Q: The target is the polymerase nucleotidyl transferase domain-containing protein from Intrasporangium oryzae.

Target sequence: MDSPNDERLADALLGLDSVVAVFLGGSRATGVDDARSDTDLYAVHRGSVAPGPERAAALAPLADGGEVREETAWGPEDHLHVGGGLVEVVHLELGGLRDLVDRAYTDGLGDEGFATAFLHTVNAGLVLRDPEGEVAALQVRLVTYPEV

Starting minibinder: MTRKELIAAFRRMAERTGQPLQNFRIAFKAARRIIRRYGLDEEETRATIRRFVEEIRAALGLTDDEAEILYEVFLDEL

Predicted complex (target, then binder):
Amino acid sequence: MDSPNDERLADALLGLDSVVAVFLGGSRATGVDDARSDTDLYAVHRGSVAPGPERAAALAPLADGGEVREETAWGPEDHLHVGGGLVEVVHLELGGLRDLVDRAYTDGLGDEGFATAFLHTVNAGLVLRDPEGEVAALQVRLVTYPEV
Amino acid sequence: MTRKELIAAFRRMAERTGQPLQNFRIAFKAARRIIRRYGLDEEETRATIRRFVEEIRAALGLTDDEAEILYEVFLDEL
Repeated sequence: MDSPNDERLADALLGLDSVVAVFLGGSRATGVDDARSDTDLYAVHRGSVAPGPERAAALAPLADGGEVREETAWGPEDHLHVGGGLVEVVHLELGGLRDLVDRAYTDGLGDEGFATAFLHTVNAGLVLRDPEGEVAALQVRLVTYPEV
Repeated sequence: MTRKELIAAFRRMAERTGQPLQNFRIAFKAARRIIRRYGLDEEETRATIRRFVEEIRAALGLTDDEAEILYEVFLDEL
């Protein structure tokens, strides 16, 4: 179950022109219930991920002390505290998500391998905002054709 | 190997495979969720990380050295 802060964060991220969807990692769906420790959000962008300053400006109003830190070791990711809890926002390109789903069905990756861990995260994700249905469409594909 | 050298090697591996870095971050977070959910001890944690890395190795055709780099990166990030 998401929290009011998760919805506010998703709305803020959706305010970025490139963002088409926001989902939570499956921590709450998998029974992990410590909302104060880590919140893993995924913002899906059409085209390129929005520049860091734009993302920080969108998130700062919700951040404790107005502080948003970019962490780049793993690609574009923003870290902030909200009500004392750490939030990590991973920024993804929609094209990359689509390519990964396409490869799972075209290349015959089966139930094992890299695609399985990634696709599980998407499939188990709690969709917070998806006004054009882009993530929902990927989730439908994953349920409909699980064993290609 | 220093942490800087480890991250540089990880990024070279990601570039060679054509995978955006975020795909590895997602896989790491999935592994971390399992470790936290079941309260795994050190040996169970290492085994879980190894299992994820081996799945990635098989999917992406990682060399032995690349798989060890990824394993060390995952451990370092816990």

All structures and outcomes here are computed predictions rather than measurements.

Would the F24V variant bind more weakly than the starting design, or more strongly?

A: Much more strongly, by prediction, so it becomes the current lead. In binder helix 2, valine touches target W74 and F114, as phenylalanine does. The binder shifts, gaining contacts with target E71, A73 and L100 while losing others, including a backbone hydrogen bond to W74. The benefit may come from this repositioning.

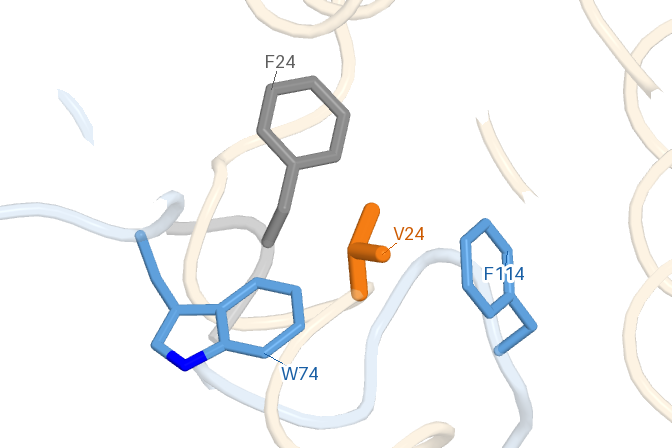
F24V beside target W74 and F114, with the old side chain gray, the new one orange and target residues blue. The close-ups each come from a single predicted structure, whose polar contacts are dashed; a bond that most other predictions lack is treated as absent in the text.

Q: Does N23Y weaken binding?

A: Yes, predicted binding falls sharply. The helix 2 asparagine hydrogen-bonds to the backbone of target F114, A115 and F118. Tyrosine instead rests against target L100, F114 and F118, and the binder moves. The ring's packing apparently cannot replace the small amide's bonds.

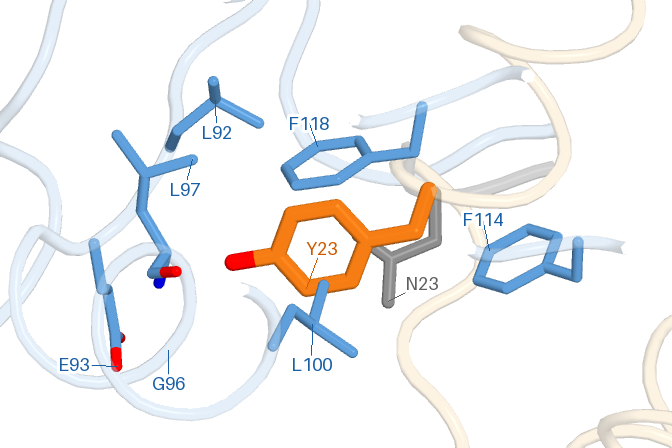
N23Y near target L100, F114 and F118, with the old binder laid onto the new pose.

Q: Would V24F+I56L+L60M strengthen the binder's grip?

A: Yes, modelled binding improves, making this the current lead. The restored phenylalanine touches target W74. In helix 3, binder L56 keeps the contact with target F114, while M60 gives it up. Elsewhere, binder G18 gains a backbone hydrogen bond to target R103. No change can take the credit alone, but valine at position 24 is evidently not essential.

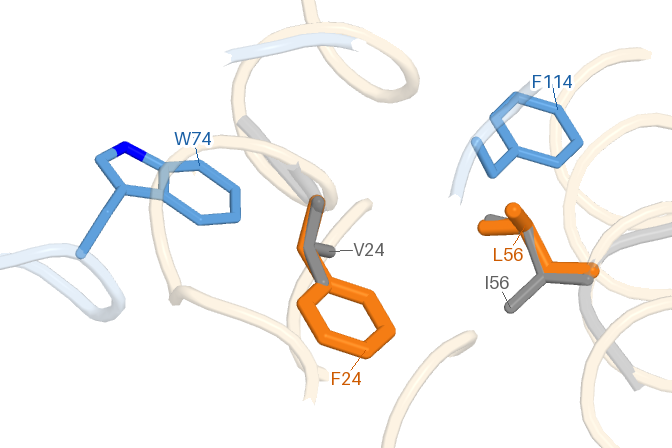
V24F and I56L with target W74 and F114.

Q: If the current lead acquires I7L, which direction would binding move?

A: Far downward, the prediction says. Both side chains touch target A73 from helix 1, so that contact does not explain it. Binder E77 loses its salt bridge to target R69 and its contact with T72, suggesting an indirect cost.

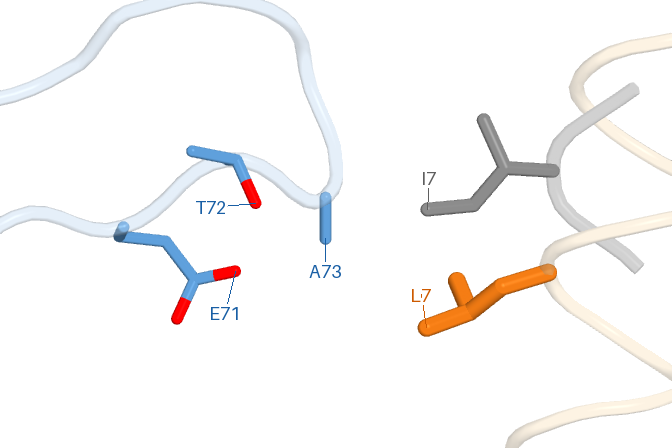
I7L beside target E71, T72 and A73.

Q: Would Q22I+R25I+F28I bind more weakly than the current lead, or more strongly?

A: Far more weakly, by prediction, and the binder cannot be placed reliably. In the current lead's helix 2, Q22 hydrogen-bonds to the backbone of target W74, F28 lies against that tryptophan, and R25 pairs with target D40, E77 and E88. Isoleucine cannot supply those polar interactions, though this trial does not separate the three changes.

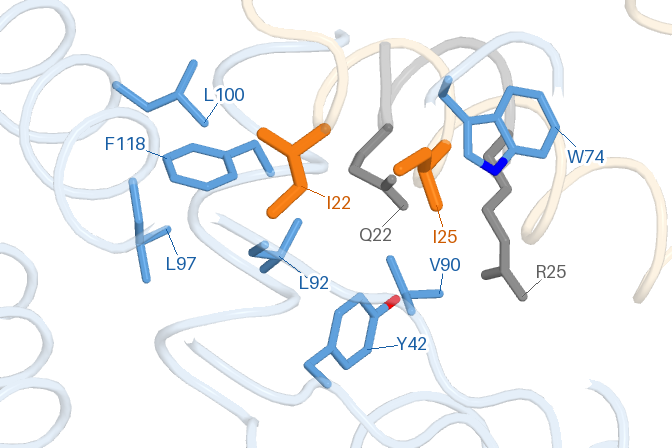
R25I and Q22I near target Y42, W74, V90, L92 and F118.

Q: Does R11E+F28G+K29E weaken binding?

A: Yes, a large loss is predicted, with no dependable bound structure. The changes remove binder R11's hydrogen bonds to the backbone of target T72 and A73, F28's packing against target W74, and K29's salt bridge to target D40. Adding negative charge near an acidic surface may compound those losses.

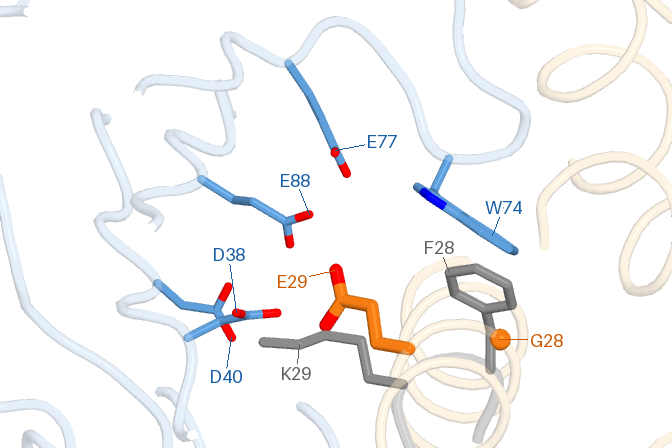
K29E and F28G near target D38, D40, W74 and E88, with the variant laid onto the earlier pose.

Q: Would R25L tighten the grip?

A: No, the modelled grip weakens greatly. Leucine still touches target W74 and V90 but forms none of arginine's salt bridges with target D40, E77 and E88. Binder Q22, F24 and V73 also lose interactions with target W74. The positive charge seems to anchor this region.

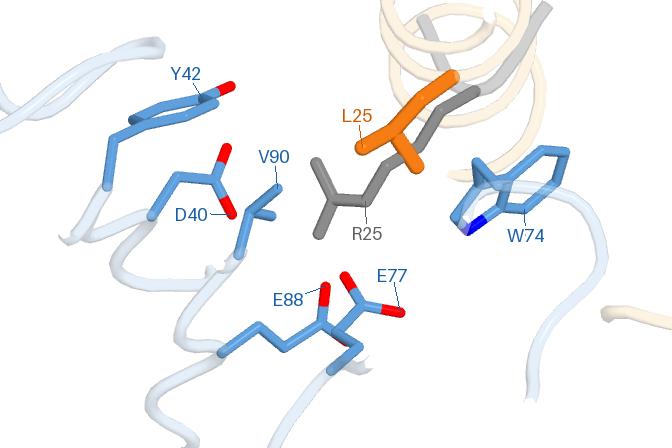
R25L among target D40, W74, E77, E88 and V90.

Q: Suppose the current lead acquires K4F. Where does binding go?

A: Probably nowhere; the prediction stays flat. The helix 1 lysine only grazes target E71, and phenylalanine finds no lasting partner, so there seems little to gain or lose. The change is not kept.

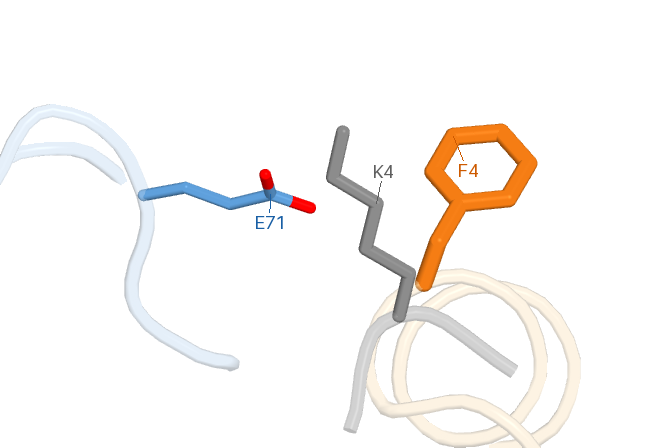
K4F near target E71.

Q: Would the binder's E77I variant bind more weakly or more strongly?

A: It is expected to bind much more weakly. This helix 4 glutamate forms a salt bridge with target R69, hydrogen-bonds to the backbone of target A73, and lies along T72, A73 and W74. Isoleucine keeps only the W74 contact, suggesting that the carboxylate helps hold this target loop.

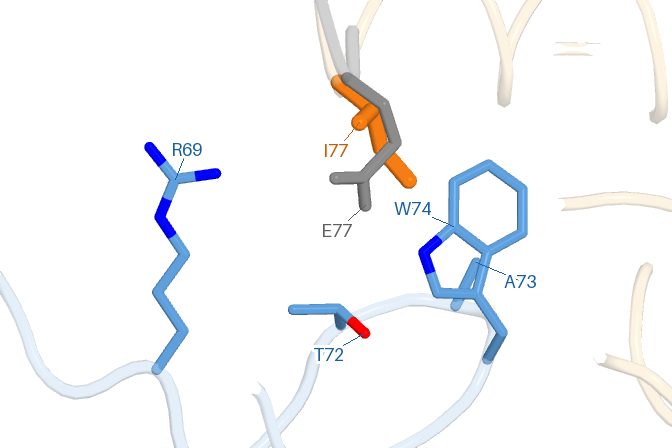
Binder E77I with target R69, T72, A73 and W74.

Q: Does Q22M weaken binding?

A: No, predicted binding looks unaffected. Methionine loses the hydrogen bond to target W74's backbone but packs against W74 and V90, as well as the existing target partners L92 and F118. Nonpolar contact may offset the lost bond. The current lead keeps glutamine.

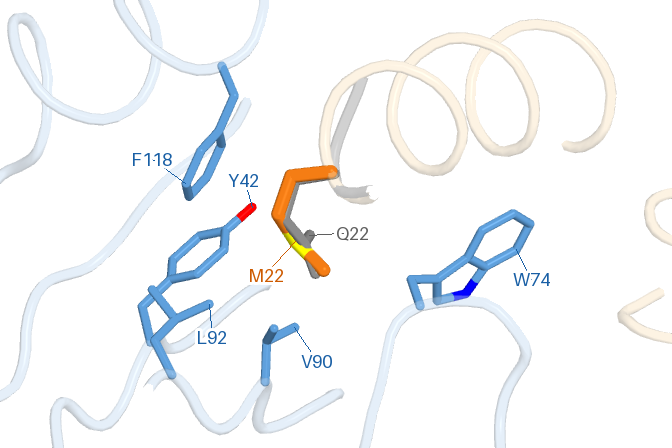
Q22M among target W74, V90, L92 and F118.

Q: Would Q19S strengthen the hold on the target?

A: No, computed binding stays roughly where it is, and the change is dropped. This loop glutamine merely brushes target F114 and A115, and the shorter serine makes no steady contact. The position appears peripheral.

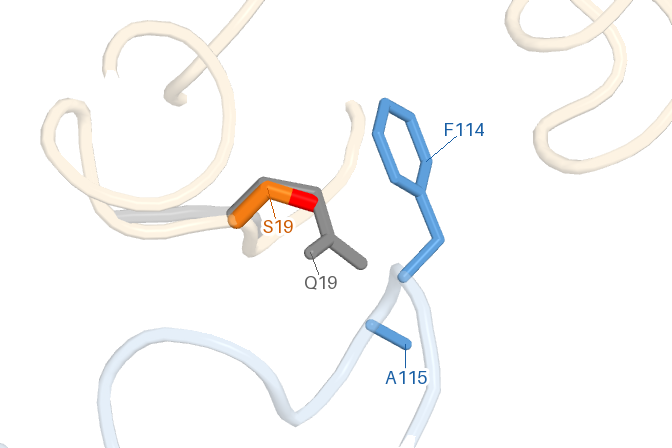
Q19S near target F114 and A115.

Q: With K29R in the current lead, which way would binding move?

A: Probably neither way; the prediction is level. Lysine pairs with target D40, while arginine reaches both D40 and E88. Either positive side chain seems to suit this acidic patch, and the extra bridge brings no clear gain. Lysine stays.

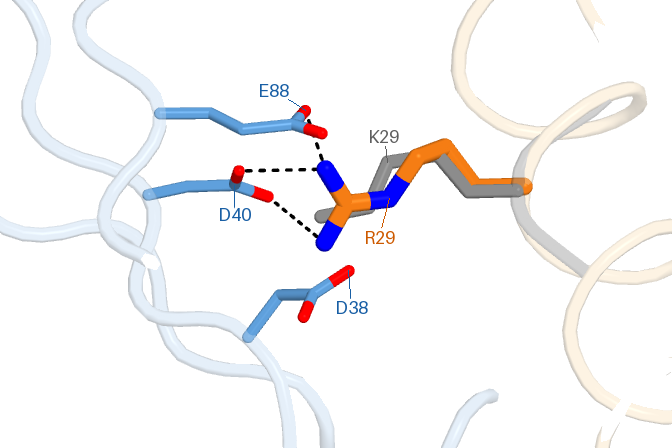
K29R facing target D38, D40 and E88.

Q: Would P20S+Q22L+F28H bind more weakly than the current lead, or more strongly?

A: Probably neither; they are predicted to be roughly equal. Serine in the binder's loop still touches target L100, leucine meets target L92 and F118, and histidine lies against target W74. Hydrogen bonds from binder positions 18 and 22 disappear, but the preserved packing seems sufficient. The current lead stands.

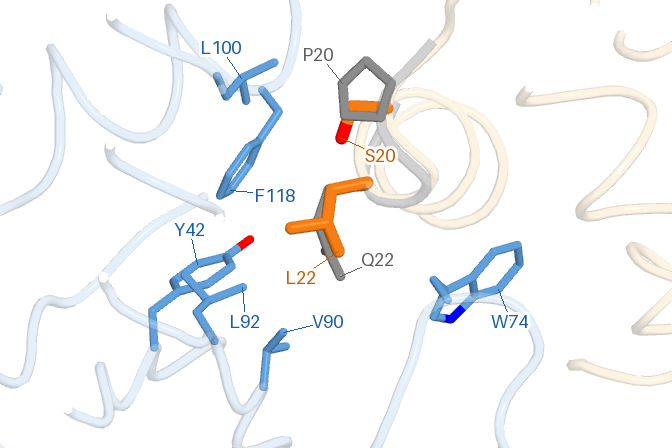
Q22L and P20S near target W74, L92, L100 and F118.

Q: Does E77Y in the binder weaken binding?

A: Yes, by a wide margin in the prediction. Tyrosine touches target A73 and W74 but loses glutamate's salt bridge to target R69 and its backbone hydrogen bond. Binder R3 and G18 lose hydrogen bonds too. As with isoleucine, packing seems a poor substitute for the carboxylate.

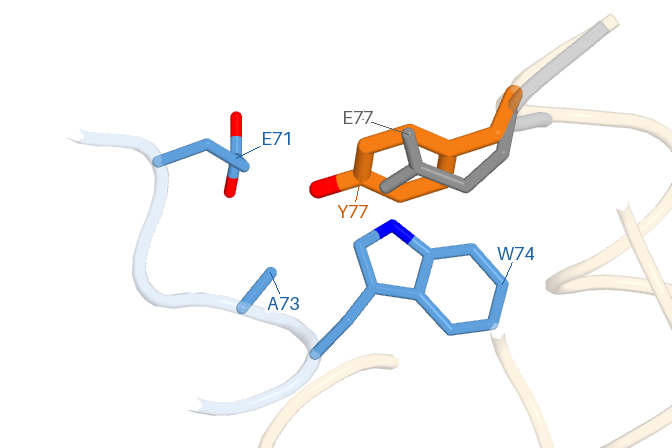
Binder E77Y near target E71, A73 and W74, with the old binder laid onto the new pose.

Q: Would R25W strengthen the grip?

A: No, the expected grip is far weaker. Tryptophan contacts target D40, Y42, W74 and V90 and hydrogen-bonds to target E77, but arginine's salt bridges vanish, along with binder Q22's hydrogen bond. Together with R25L, this suggests that bulk cannot stand in for charge here.

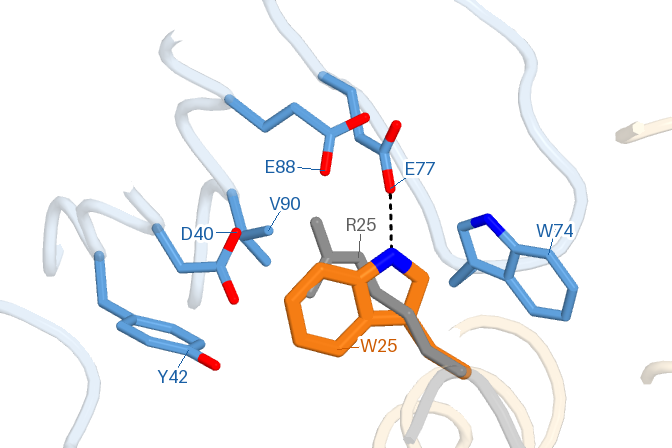
R25W among target D40, Y42, W74, E77, E88 and V90.

Q: If the current lead takes on R3Y+L56K+E77A, where would binding move?

A: Steeply downward, by prediction, with no trustworthy placement of the binder. In the current lead, R3 in helix 1 hydrogen-bonds to target E71's backbone, L56 touches target F114, and E77 pairs with target R69. Losing the glutamate is a plausible cause given the earlier trials, but the other changes may contribute.

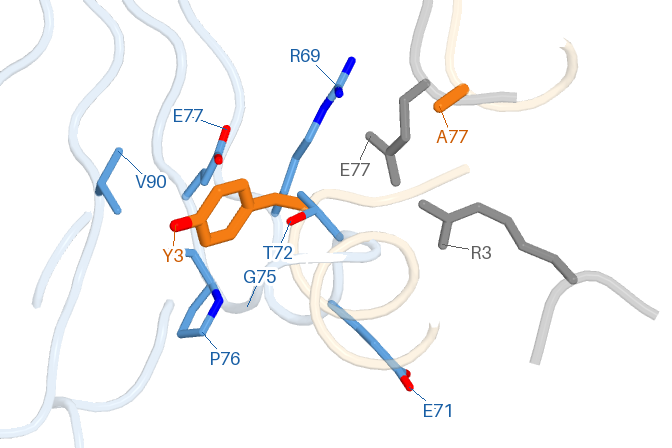
Binder R3Y and E77A near target R69, E71 and T72, with the variant laid onto the earlier pose.

Q: Would Q22L+I26V+F28H bind more weakly or more strongly?

A: Probably neither; modelled binding is about equal, so the changes are not kept. Leucine retains only target F118, the smaller valine in helix 2 keeps target A117 but loses F118, and histidine preserves the target W74 contact. Binder K29 gains a salt bridge to target D38, which may compensate for the thinner packing.

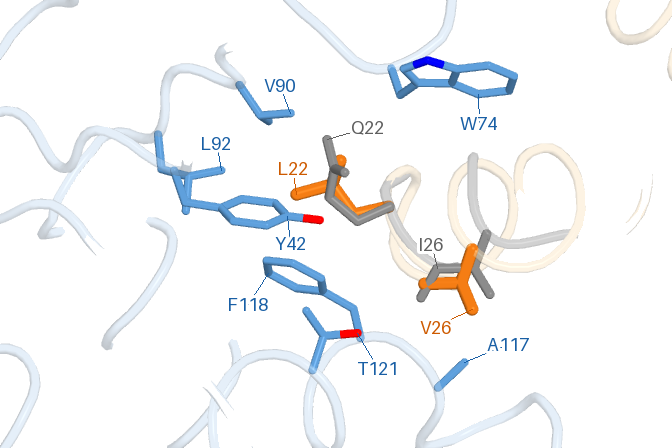
Q22L and I26V near target W74, L92, A117 and F118.

Q: Which design is best overall?

A: The one from the third trial, predicted to bind far better than the start. Because V24F reverses F24V, its net changes are just I56L+L60M. Their direct contacts do not explain the gain, and neither is tested alone.

Final sequence: MTRKELIAAFRRMAERTGQPLQNFRIAFKAARRIIRRYGLDEEETRATIRRFVEELRAAMGLTDDEAEILYEVFLDEL

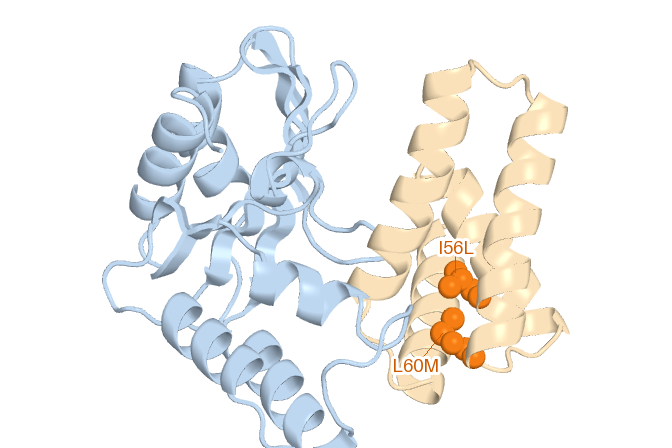
The whole final complex, with the target pale blue, the binder pale orange and the I56L+L60M side chains as orange spheres.

Q: What does this target want from a binder?

A: The predictions favor matched charges around a well-packed target W74. Binder R25 faces target D40, E77 and E88, with binder K29, R32 and R36 extending the positive surface toward target D38. Binder E77 supplies a carboxylate for target R69 and the nearby loop. Binder F10, L21, F24, F28, V73 and F74 surround the tryptophan with nonpolar side chains. Near target F114, the favored arrangement has a small hydrogen-bonding amide at binder position 23 and leucine at 56.

There is room for methionine at binder position 22, arginine at 29 and changes at the peripheral positions 4 and 19. Within the combinations tried, S20, L22, V26 and H28 are tolerated too. The predictions argue against trading binder N23, R25 or E77 for hydrophobic or aromatic bulk, and against assuming that a swap as mild as I7L is harmless.